# An antibody Fv against the catalytic subunit of molybdopterin synthase

The target was the catalytic subunit of molybdopterin synthase from Pseudomonadota, an enzyme of molybdenum cofactor biosynthesis.

Target sequence: MDVRVQEEPFDAAAEYAAFRAADGRGATVMFTGTVRGHGADADIAAMTLEHYPAMTGKVLEDIVAEARARWPLKAVRVIHRHGRLTPGEEIVLVLTAADHRHDAFAAAQFLMDWLKTKAPFWKREETASGPRWVGAKSSDDEAAARWEK

Starting heavy-chain and light-chain variable domains: VH: EVQLQESGPSLVKPSQTLSLTCSVTGDSVTAIWWSWIRKFPGNKLEYMGYISNKGSTYYHPSLKSRISITRDTSKNQYYLQLNSVTTEDTATYYCASILGYVWGAGTTVTVSS VL: DIVLTQSPATLSVTPGDSVSLSCRASQSIDTLLHWYQQKSHESPRLLIKYASTLMSGIPSRFSGSGSGTDFTLSINSVETEDFGMYFCQQIKTLPDTFGGGTKLEIK

This is the structural model for those sequences.
């Protein structure tokens, strides 16, 4: 199963080990994204990552299918969390495997760029002055757009 | 704080096109996904569809031949167009954020000759 | 489409009574159910998300429970501002669907 959407934490090291055991040859890329505690959003106590459950799994599966259509991937795993997350918690795991490293890297980058913009997730941050919704960034849109040819 | 306000005609003749505007204030129409929902006489609610933050759409299967949801990011608005209406389309129409966190006040549309 | 059946259709109570409203799904929707209140001449207001999470600003006398196919909205000690319509909505499978509503009215 290439895609999982879940509220509970995942064990990235265990996921990597299982992924490697199944497809232990060629190039493997692993990416994880975590909740930041600072930046443009100031001091963040927690964020809530909302999603549209009726669509989330399908959208992520379609993005993975597109990655498999563009690159000769031997394996793909995407795990994406939703719900309340605190700084340091992992939000997403992407694993790709291919015979050649440029394919594995390109696919991982494609998956992340499209997940950040096309997947139905919305961020609500809990700040010292109360909760607020966080809009999409133009840099994410530009990164995703480069894959549309 | 996000606010939504529907506008458009209160009376539409059968076979015509119903067009509604949702004006969004307090956030960008590209921030999240936005929905149209209607409530029929008798309190039956129907989810009509959404427009995503990227402009892609989903439509209820029973409406997909007649419905269009669009947006204008420069005006911070999104729109409902429903073609070939009948008296069965008489309802109160709401714009709402995805998942129902924020709703507009609603606008009642009667389809009658 | 997933059918949501709300019962009872009407519930007549005296302020101070405690009540439970039922929403039953035609197939499992896990906990992916929202509860709304709609008073006369108002738009729906989200009370409870994901079956049991109370929205900010909603009084603690409201609570939700259930998973799978059977869900309950409970109101401890009904107040006069609580009278109105209550709807459930499933958000697991498109198209999203709503229950037929329960009218909570003064006895």
């Amino acid at each position: 199963m290439d895609v999982r959407v879940q509220e509970e934490p995942f064990d990235a090291a265990a996921e990597y080990a299982a992924f490697r055991a199944a497809d232990g040859r060629g190039a493997t890329v692993m990416f994880t994204g975590t909740v930041r505690g600072h930046g443009a959003d100031a001091d963040i106590a927690a964020m809530t990552l909302e999603h549209y459950p009726a669509m989330t799994g399908k959208v992520l599966e379609d993005i993975v299918a597109e990655a498999r259509a563009r690159w000769p991937l031997k394996a793909v795993r995407v795990i994406h969390r939703h719900g309340r997350l605190t700084p340091g918690e992992e939000i997403v795991l992407v694993l790709t495997a291919a015979d050649h490293r440029h394919d594995a890297f390109a696919a991982a980058q494609f998956l992340m760029d499209w997940l950040k913009t096309k997947a139905p997730f919305w961020k609500r941050e809990e700040t010292a002055s109360g909760p607020r919704w966080v809009g999409a960034k133009s840099s994410d849109d530009e990164a995703a757009a480069r894959w549309e040819k | 704080e996000v606010q939504l306000q529907e506008s458009g005609p209160s009376l539409v003749k059968p076979s015509q096109t119903l067009s509604l505007t949702c004006s969004v204030t307090g956030d960008s129409v590209t921030a999240i996904w936005w929905s149209w929902i209607r409530k029929f006489p008798g309190n039956k609610l129907e989810y009509m569809g959404y427009i995503s933050n990227k402009g892609s759409t989903y439509y209820h299967p029973s409406l997909k031949s007649r419905i269009s949801i669009t947006r204008d990011t420069s005006k911070n608005q999104y729109y409902l167009q429903l073609n070939s209406v009948t008296t069965e389309d008489t309802a109160t129409y709401y714009c709402a954020s995805i998942l129902g966190y924020v709703w507009g006040a609603g606008t009642t549309v009667t389809v009658s000759s | 489409d997933i059918v949501l059946t709300q019962s009872p259709a009407t519930l007549s109570v005296t302020p101070g009574d405690s009540v439970s409203l039922s929403c039953r799904a035609s197939q499992s929707i896990d906990t992916l159910l929202h509860w709304y209140q709609q008073k006369s001449h108002e738009s729906p207001r989200l009370l409870i998300k994901y079956a049991s999470t109370l929205m900010s600003g909603i009084p603690s006398r409201f609570s939700g429970s259930g998973s799978g196919t059977d869900f309950t909205l409970s109101i401890n000690s009904v107040e006069t501002e609580d009278f109105g319509m209550y709807f459930c909505q499933q958000i697991k499978t498109l198209p999203d669907t709503f229950g037929g509503g329960t009218k909570l009215e003064i006895k």

The site centred on two stretches of the target, Glu50 to Met55 and Thr117 to Trp122, which offered aromatic and aliphatic side chains among polar groups. In the starting design, heavy-chain Trp33 and Ile98 each lay against both target Tyr52 and target Trp122, while light-chain Asp96 hydrogen-bonded to that tyrosine. Salt bridges joined light-chain Lys49 to target Glu50 and heavy-chain Lys54 to target Asp141.

Residues were numbered sequentially along each chain, without an antibody numbering scheme. All structures and binding effects were computed rather than measured, and they may be mistaken.

1. The first mutant combined heavy-chain tyrosine 101 to histidine with light-chain methionine 55 to leucine, and the predicted result was a gain in binding over the start. In CDR-H3, Tyr101 had hydrogen-bonded to target Glu50 and rested against target Trp133; the smaller histidine kept only the tryptophan contact. Heavy-chain Leu99 traded target Tyr52 for Trp122 and Trp133, and heavy-chain Asn53 gained a hydrogen bond to the backbone of target Thr117. Light-chain position 55, in CDR-L2, had no lasting contact before or after. The smaller ring may have let the interface settle differently, but neither swap was tested alone. Both were carried forward as the working design.

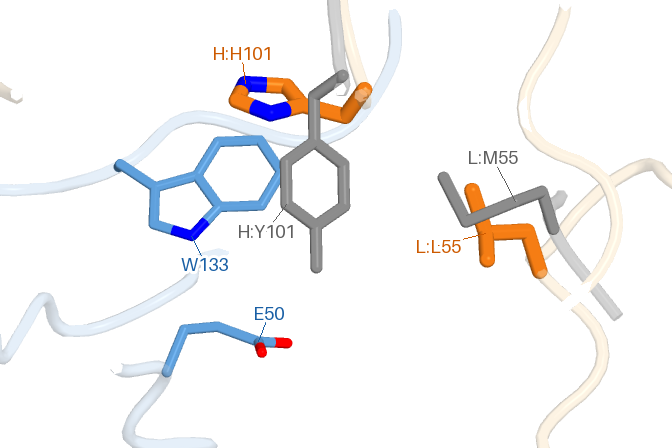
Heavy-chain tyrosine 101 to histidine and light-chain methionine 55 to leucine, with old side chains in gray, new ones in orange, and target Glu50 and Trp133 in blue. In every panel, a dashed line is a polar contact in that particular model; the text goes by what most predictions agree on, which may be fewer bonds.

2. With heavy-chain leucine 99 to glutamine, predicted binding went down sharply. This CDR-H3 leucine had nestled against target Glu50, Trp122 and Trp133, whereas the mutant could not be placed reliably on the target. A polar amide is costly to bury without hydrogen-bond partners, so it probably suited this largely aromatic patch poorly. The leucine stayed.

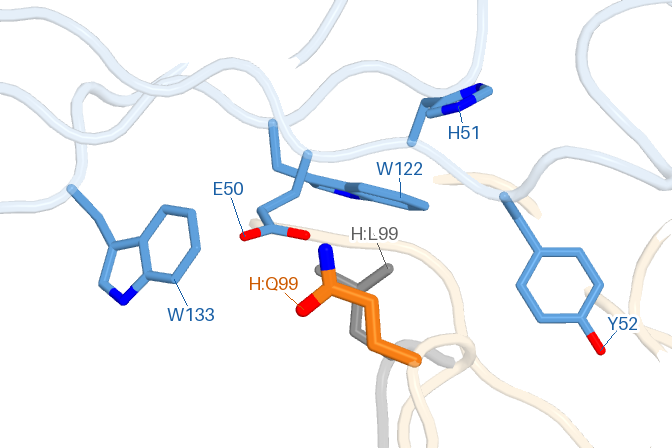
Heavy-chain leucine 99 to glutamine, with target Glu50, Trp122 and Trp133.

3. Heavy-chain tyrosine 50 to leucine made no appreciable change in predicted binding. The CDR-H2 tyrosine had touched target Tyr52 and Met55, and leucine reached only Tyr52. This suggested that a smaller hydrophobic side chain could serve here and that the methionine contact was dispensable. The swap was not kept.

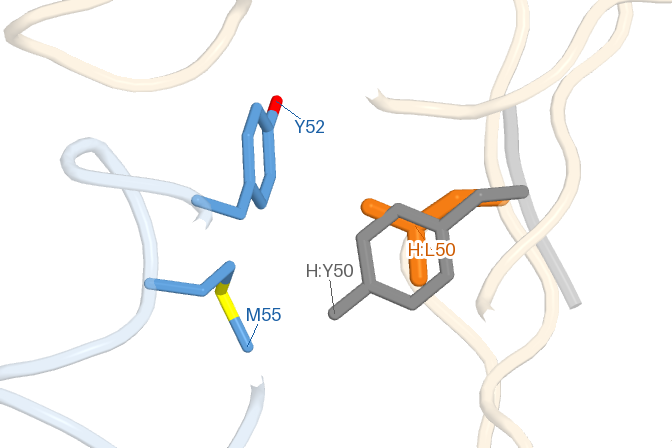
Heavy-chain tyrosine 50 to leucine, with target Tyr52 and Met55.

4. According to the model, heavy-chain tyrosine 50 to tryptophan left binding about the same. Tryptophan preserved the contacts with target Tyr52 and Met55 and added a hydrogen bond to Tyr52. Such a bond replaces bonds to water, which may explain why it brought no clear benefit. The working design retained tyrosine.

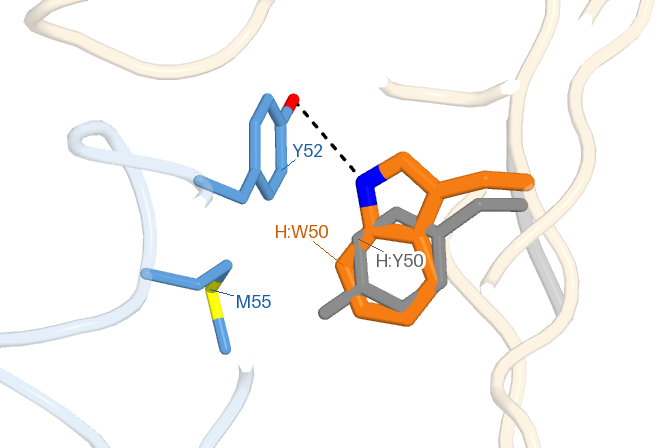
Heavy-chain tyrosine 50 to tryptophan, with target Tyr52 and Met55.

5. Introduced into the working design, heavy-chain histidine 101 to tryptophan produced a loss in predicted binding. Histidine had touched only target Trp133, while the larger ring also reached Glu50 and Trp122. Meanwhile heavy-chain Leu99 lost target Trp133 and regained Tyr52. The added bulk may have competed with that leucine for the same surface, so that extra contacts came at a neighbour's expense. Histidine remained.

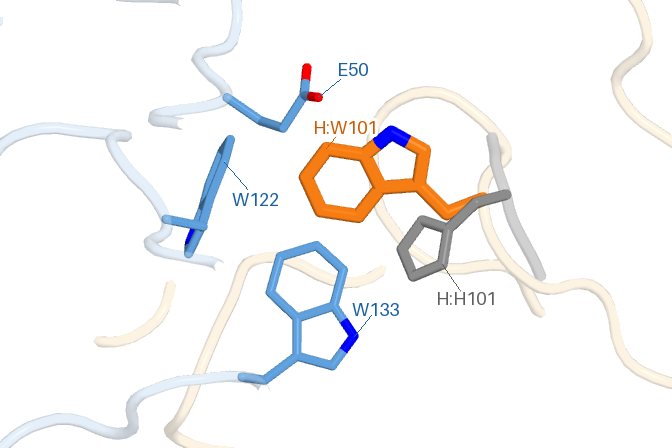
Heavy-chain histidine 101 to tryptophan, with target Glu50, Trp122 and Trp133.

6. For heavy-chain leucine 99 to proline, the computed result was a large loss relative to the working design. Proline still met target Trp122 and Trp133 but no longer reached Glu50. Heavy-chain Asn53 also lost its bond to target Thr117, and heavy-chain His101 parted from target Trp133. Proline restricts the backbone and has no amide hydrogen, so it may have reshaped CDR-H3 and disturbed the wider fit. It was discarded.

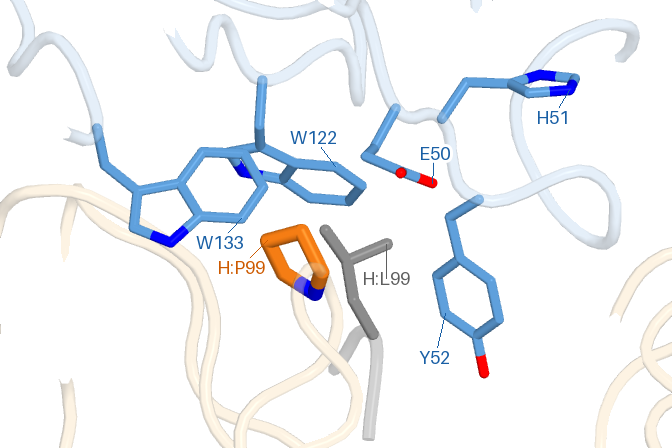
Heavy-chain leucine 99 to proline, with target Glu50, Trp122 and Trp133.

7. When heavy-chain leucine 99 to serine was paired with heavy-chain histidine 101 to aspartate, predicted binding fell steeply. The old residues had together covered target Glu50, Trp122 and Trp133; no dependable structure emerged for the new complex. Serine offers little hydrophobic surface, and aspartate could have been repelled by target Glu50, although their effects could not be separated. Neither was retained.

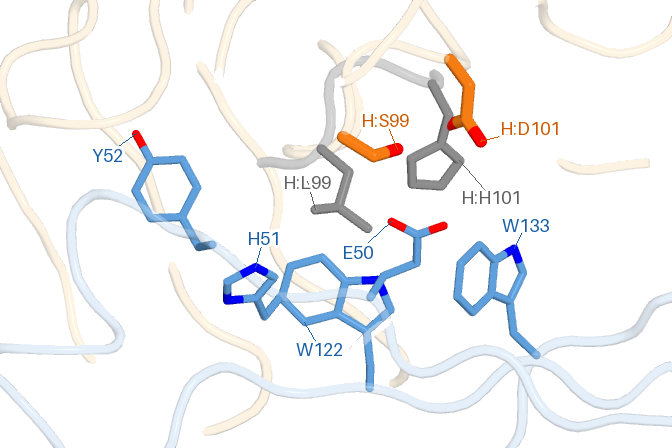
Heavy-chain leucine 99 to serine and histidine 101 to aspartate, with target Glu50, Trp122 and Trp133.

8. Heavy-chain asparagine 53 to proline with light-chain tyrosine 50 to phenylalanine gave a much worse predicted binder. Both old residues had hydrogen-bonded to the target backbone, the CDR-H2 asparagine at Thr117 and the CDR-L2 tyrosine at His51. The mutant's position on the target was uncertain. Neither new side chain has a polar group to make such a bond, and proline could also have bent its loop, so either swap or both might have been responsible. The pair was dropped.

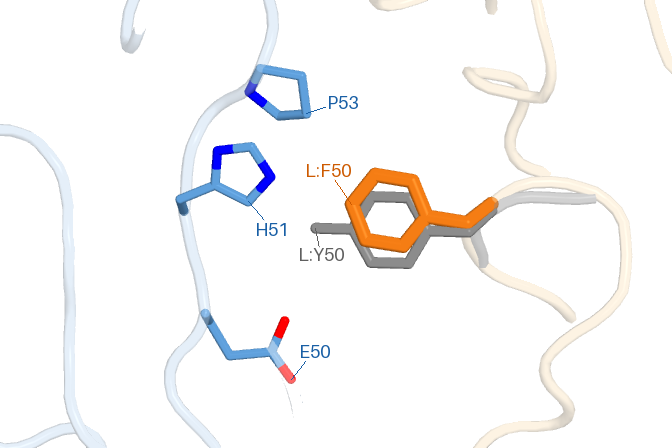
Light-chain tyrosine 50 to phenylalanine, overlaid on the earlier design's pose, with target Glu50, His51 and Pro53.

9. In the model, light-chain aspartate 96 to glutamate increased binding. Both versions of this CDR-L3 residue lay against target Tyr52 and hydrogen-bonded to it, while nearby light-chain Leu94 lost its contact with that tyrosine. Glutamate carries the same charge one methylene farther out, which may have eased the bond's geometry, though the contacts alone did not explain the gain. Glu96 joined the working design.

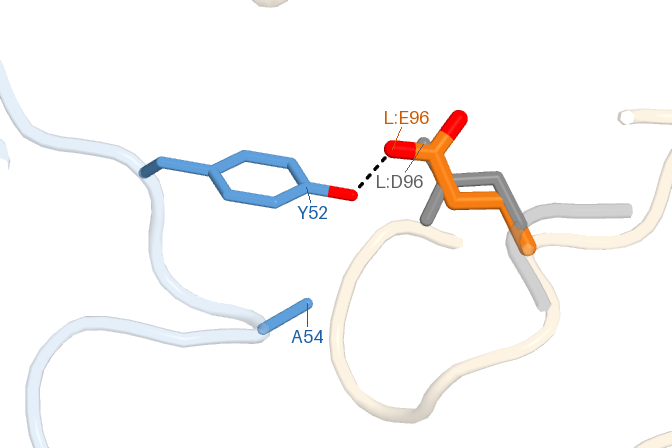
Light-chain aspartate 96 to glutamate, with target Tyr52 and Ala54.

10. Added to that design, heavy-chain isoleucine 32 to methionine produced a gain in predicted binding. This CDR-H1 position leaned on target Trp122 before and after, so no new partner accounted for the result. Methionine is unbranched and flexible, and its sulfur interacts well with aromatic rings, so it plausibly fitted the indole more closely. The swap was carried forward.

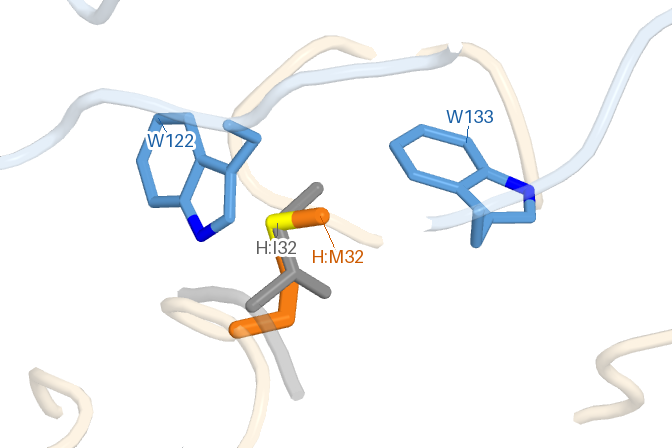
Heavy-chain isoleucine 32 to methionine, with target Trp122 and Trp133.

11. Heavy-chain lysine 54 to leucine and heavy-chain leucine 99 to tryptophan were examined together, and the result was a large predicted loss. The CDR-H2 lysine had rested on target Thr117 and formed the salt bridge with Asp141, while Leu99 by now touched target Glu50 and Trp122. The mutant yielded no trustworthy arrangement. Removing the charge, crowding the aromatic patch, or both could have caused this. Neither swap was adopted.

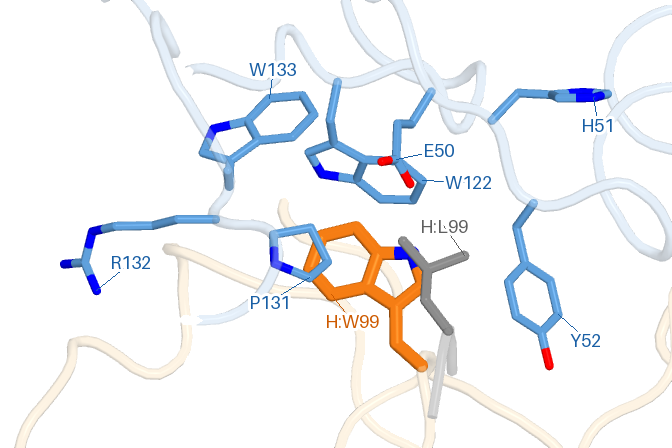
Heavy-chain leucine 99 to tryptophan, with target Glu50, Tyr52, Trp122 and Trp133.

12. With heavy-chain leucine 99 to arginine, computed binding dropped far below that of the working design. Leucine's contacts with target Glu50 and Trp122 gave way to a complex too uncertain to interpret. Arginine might seem a natural partner for the glutamate, but light-chain Lys49 already paired with it. As with glutamine, the likelier need was for nonpolar packing, and leucine again stayed.

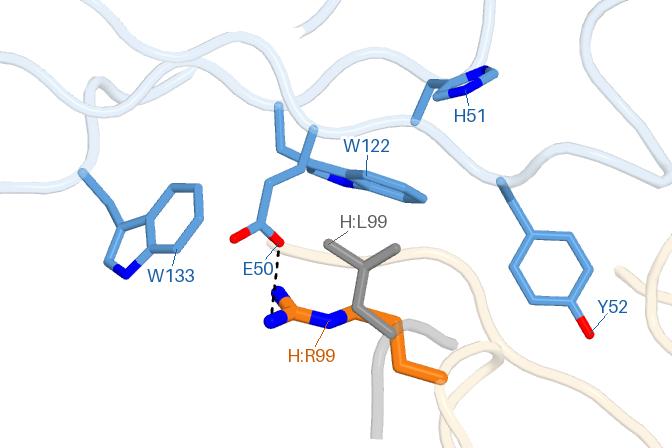
Heavy-chain leucine 99 to arginine, with target Glu50, Trp122 and Trp133.

13. Light-chain lysine 92 to arginine brought essentially no change in predicted binding. At this CDR-L3 position, both residues only grazed target Pro53 and Ala54. Exchanging one long, positive side chain for another at the rim presumably altered little, and lysine was left in place.

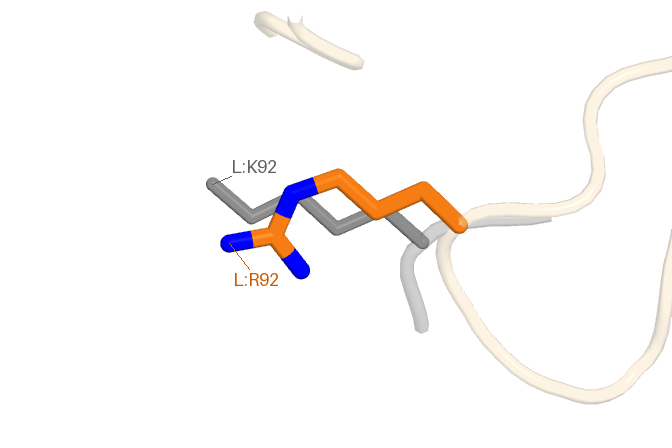
Light-chain lysine 92 to arginine, with no target residue near enough to draw.

14. According to the model, heavy-chain tryptophan 33 to phenylalanine with light-chain isoleucine 91 to phenylalanine greatly decreased binding. The CDR-H1 tryptophan had spanned target Tyr52, Met55, Val59, Pro120 and Trp122. The CDR-L3 isoleucine had sat against target Pro53, its backbone hydrogen-bonded to that of target Ala54. No convincing placement was found for the mutant. The smaller ring may have left a gap at the first position, or the added bulk may have crowded the second. Both swaps were set aside.

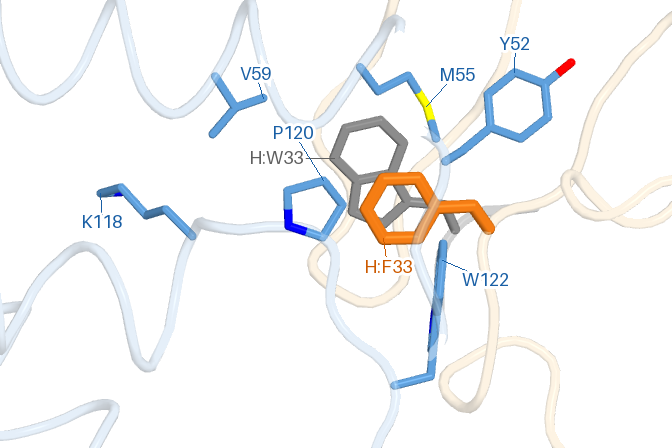
Heavy-chain tryptophan 33 to phenylalanine, with target Tyr52, Met55, Val59, Pro120 and Trp122.

The best design overall was mutant 10, predicted to bind far better than the start, with a confidently modelled interface. It carried heavy-chain Met32 and His101 and light-chain Leu55 and Glu96.

Final sequences: VH: EVQLQESGPSLVKPSQTLSLTCSVTGDSVTAMWWSWIRKFPGNKLEYMGYISNKGSTYYHPSLKSRISITRDTSKNQYYLQLNSVTTEDTATYYCASILGHVWGAGTTVTVSS VL: DIVLTQSPATLSVTPGDSVSLSCRASQSIDTLLHWYQQKSHESPRLLIKYASTLLSGIPSRFSGSGSGTDFTLSINSVETEDFGMYFCQQIKTLPETFGGGTKLEIK

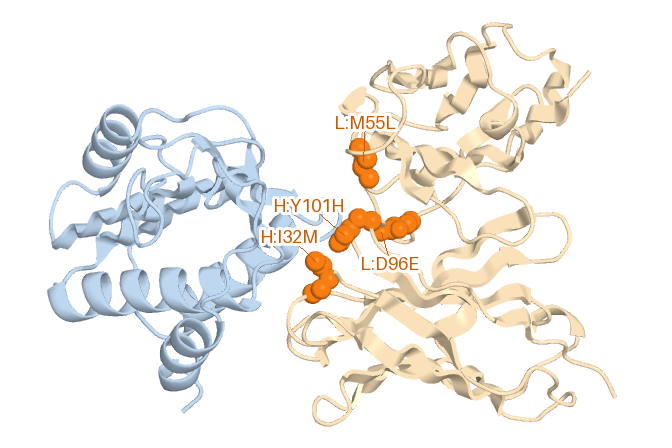
The whole final complex, with the target in pale blue, the binder in pale orange, and side chains that differ from the start as orange spheres.

For this target, the predictions favored well-fitted hydrophobic side chains around target Tyr52 and Trp122: a broad tryptophan at heavy-chain 33, a flexible methionine at 32, isoleucine at 98 (never varied) and leucine at 99. Glutamate was preferred over aspartate at light-chain 96 as the partner of target Tyr52. Around this core, light-chain Lys49 and heavy-chain Lys54 supplied salt bridges, and heavy-chain Asn53 and light-chain Tyr50 and Ile91 bonded to the target backbone, although none of these five was tested alone. Heavy-chain 50 tolerated leucine or tryptophan, and light-chain 92 tolerated arginine.

The predictions argued most clearly against glutamine, arginine or proline at heavy-chain 99, and they preferred histidine to bulky tryptophan at heavy-chain 101. With less certainty, because the swaps came in pairs, they also discouraged shrinking heavy-chain Trp33, enlarging light-chain Ile91, or removing the surrounding polar anchors. The two single swaps that improved predicted binding both kept an existing partner and modestly changed the side chain's reach or shape.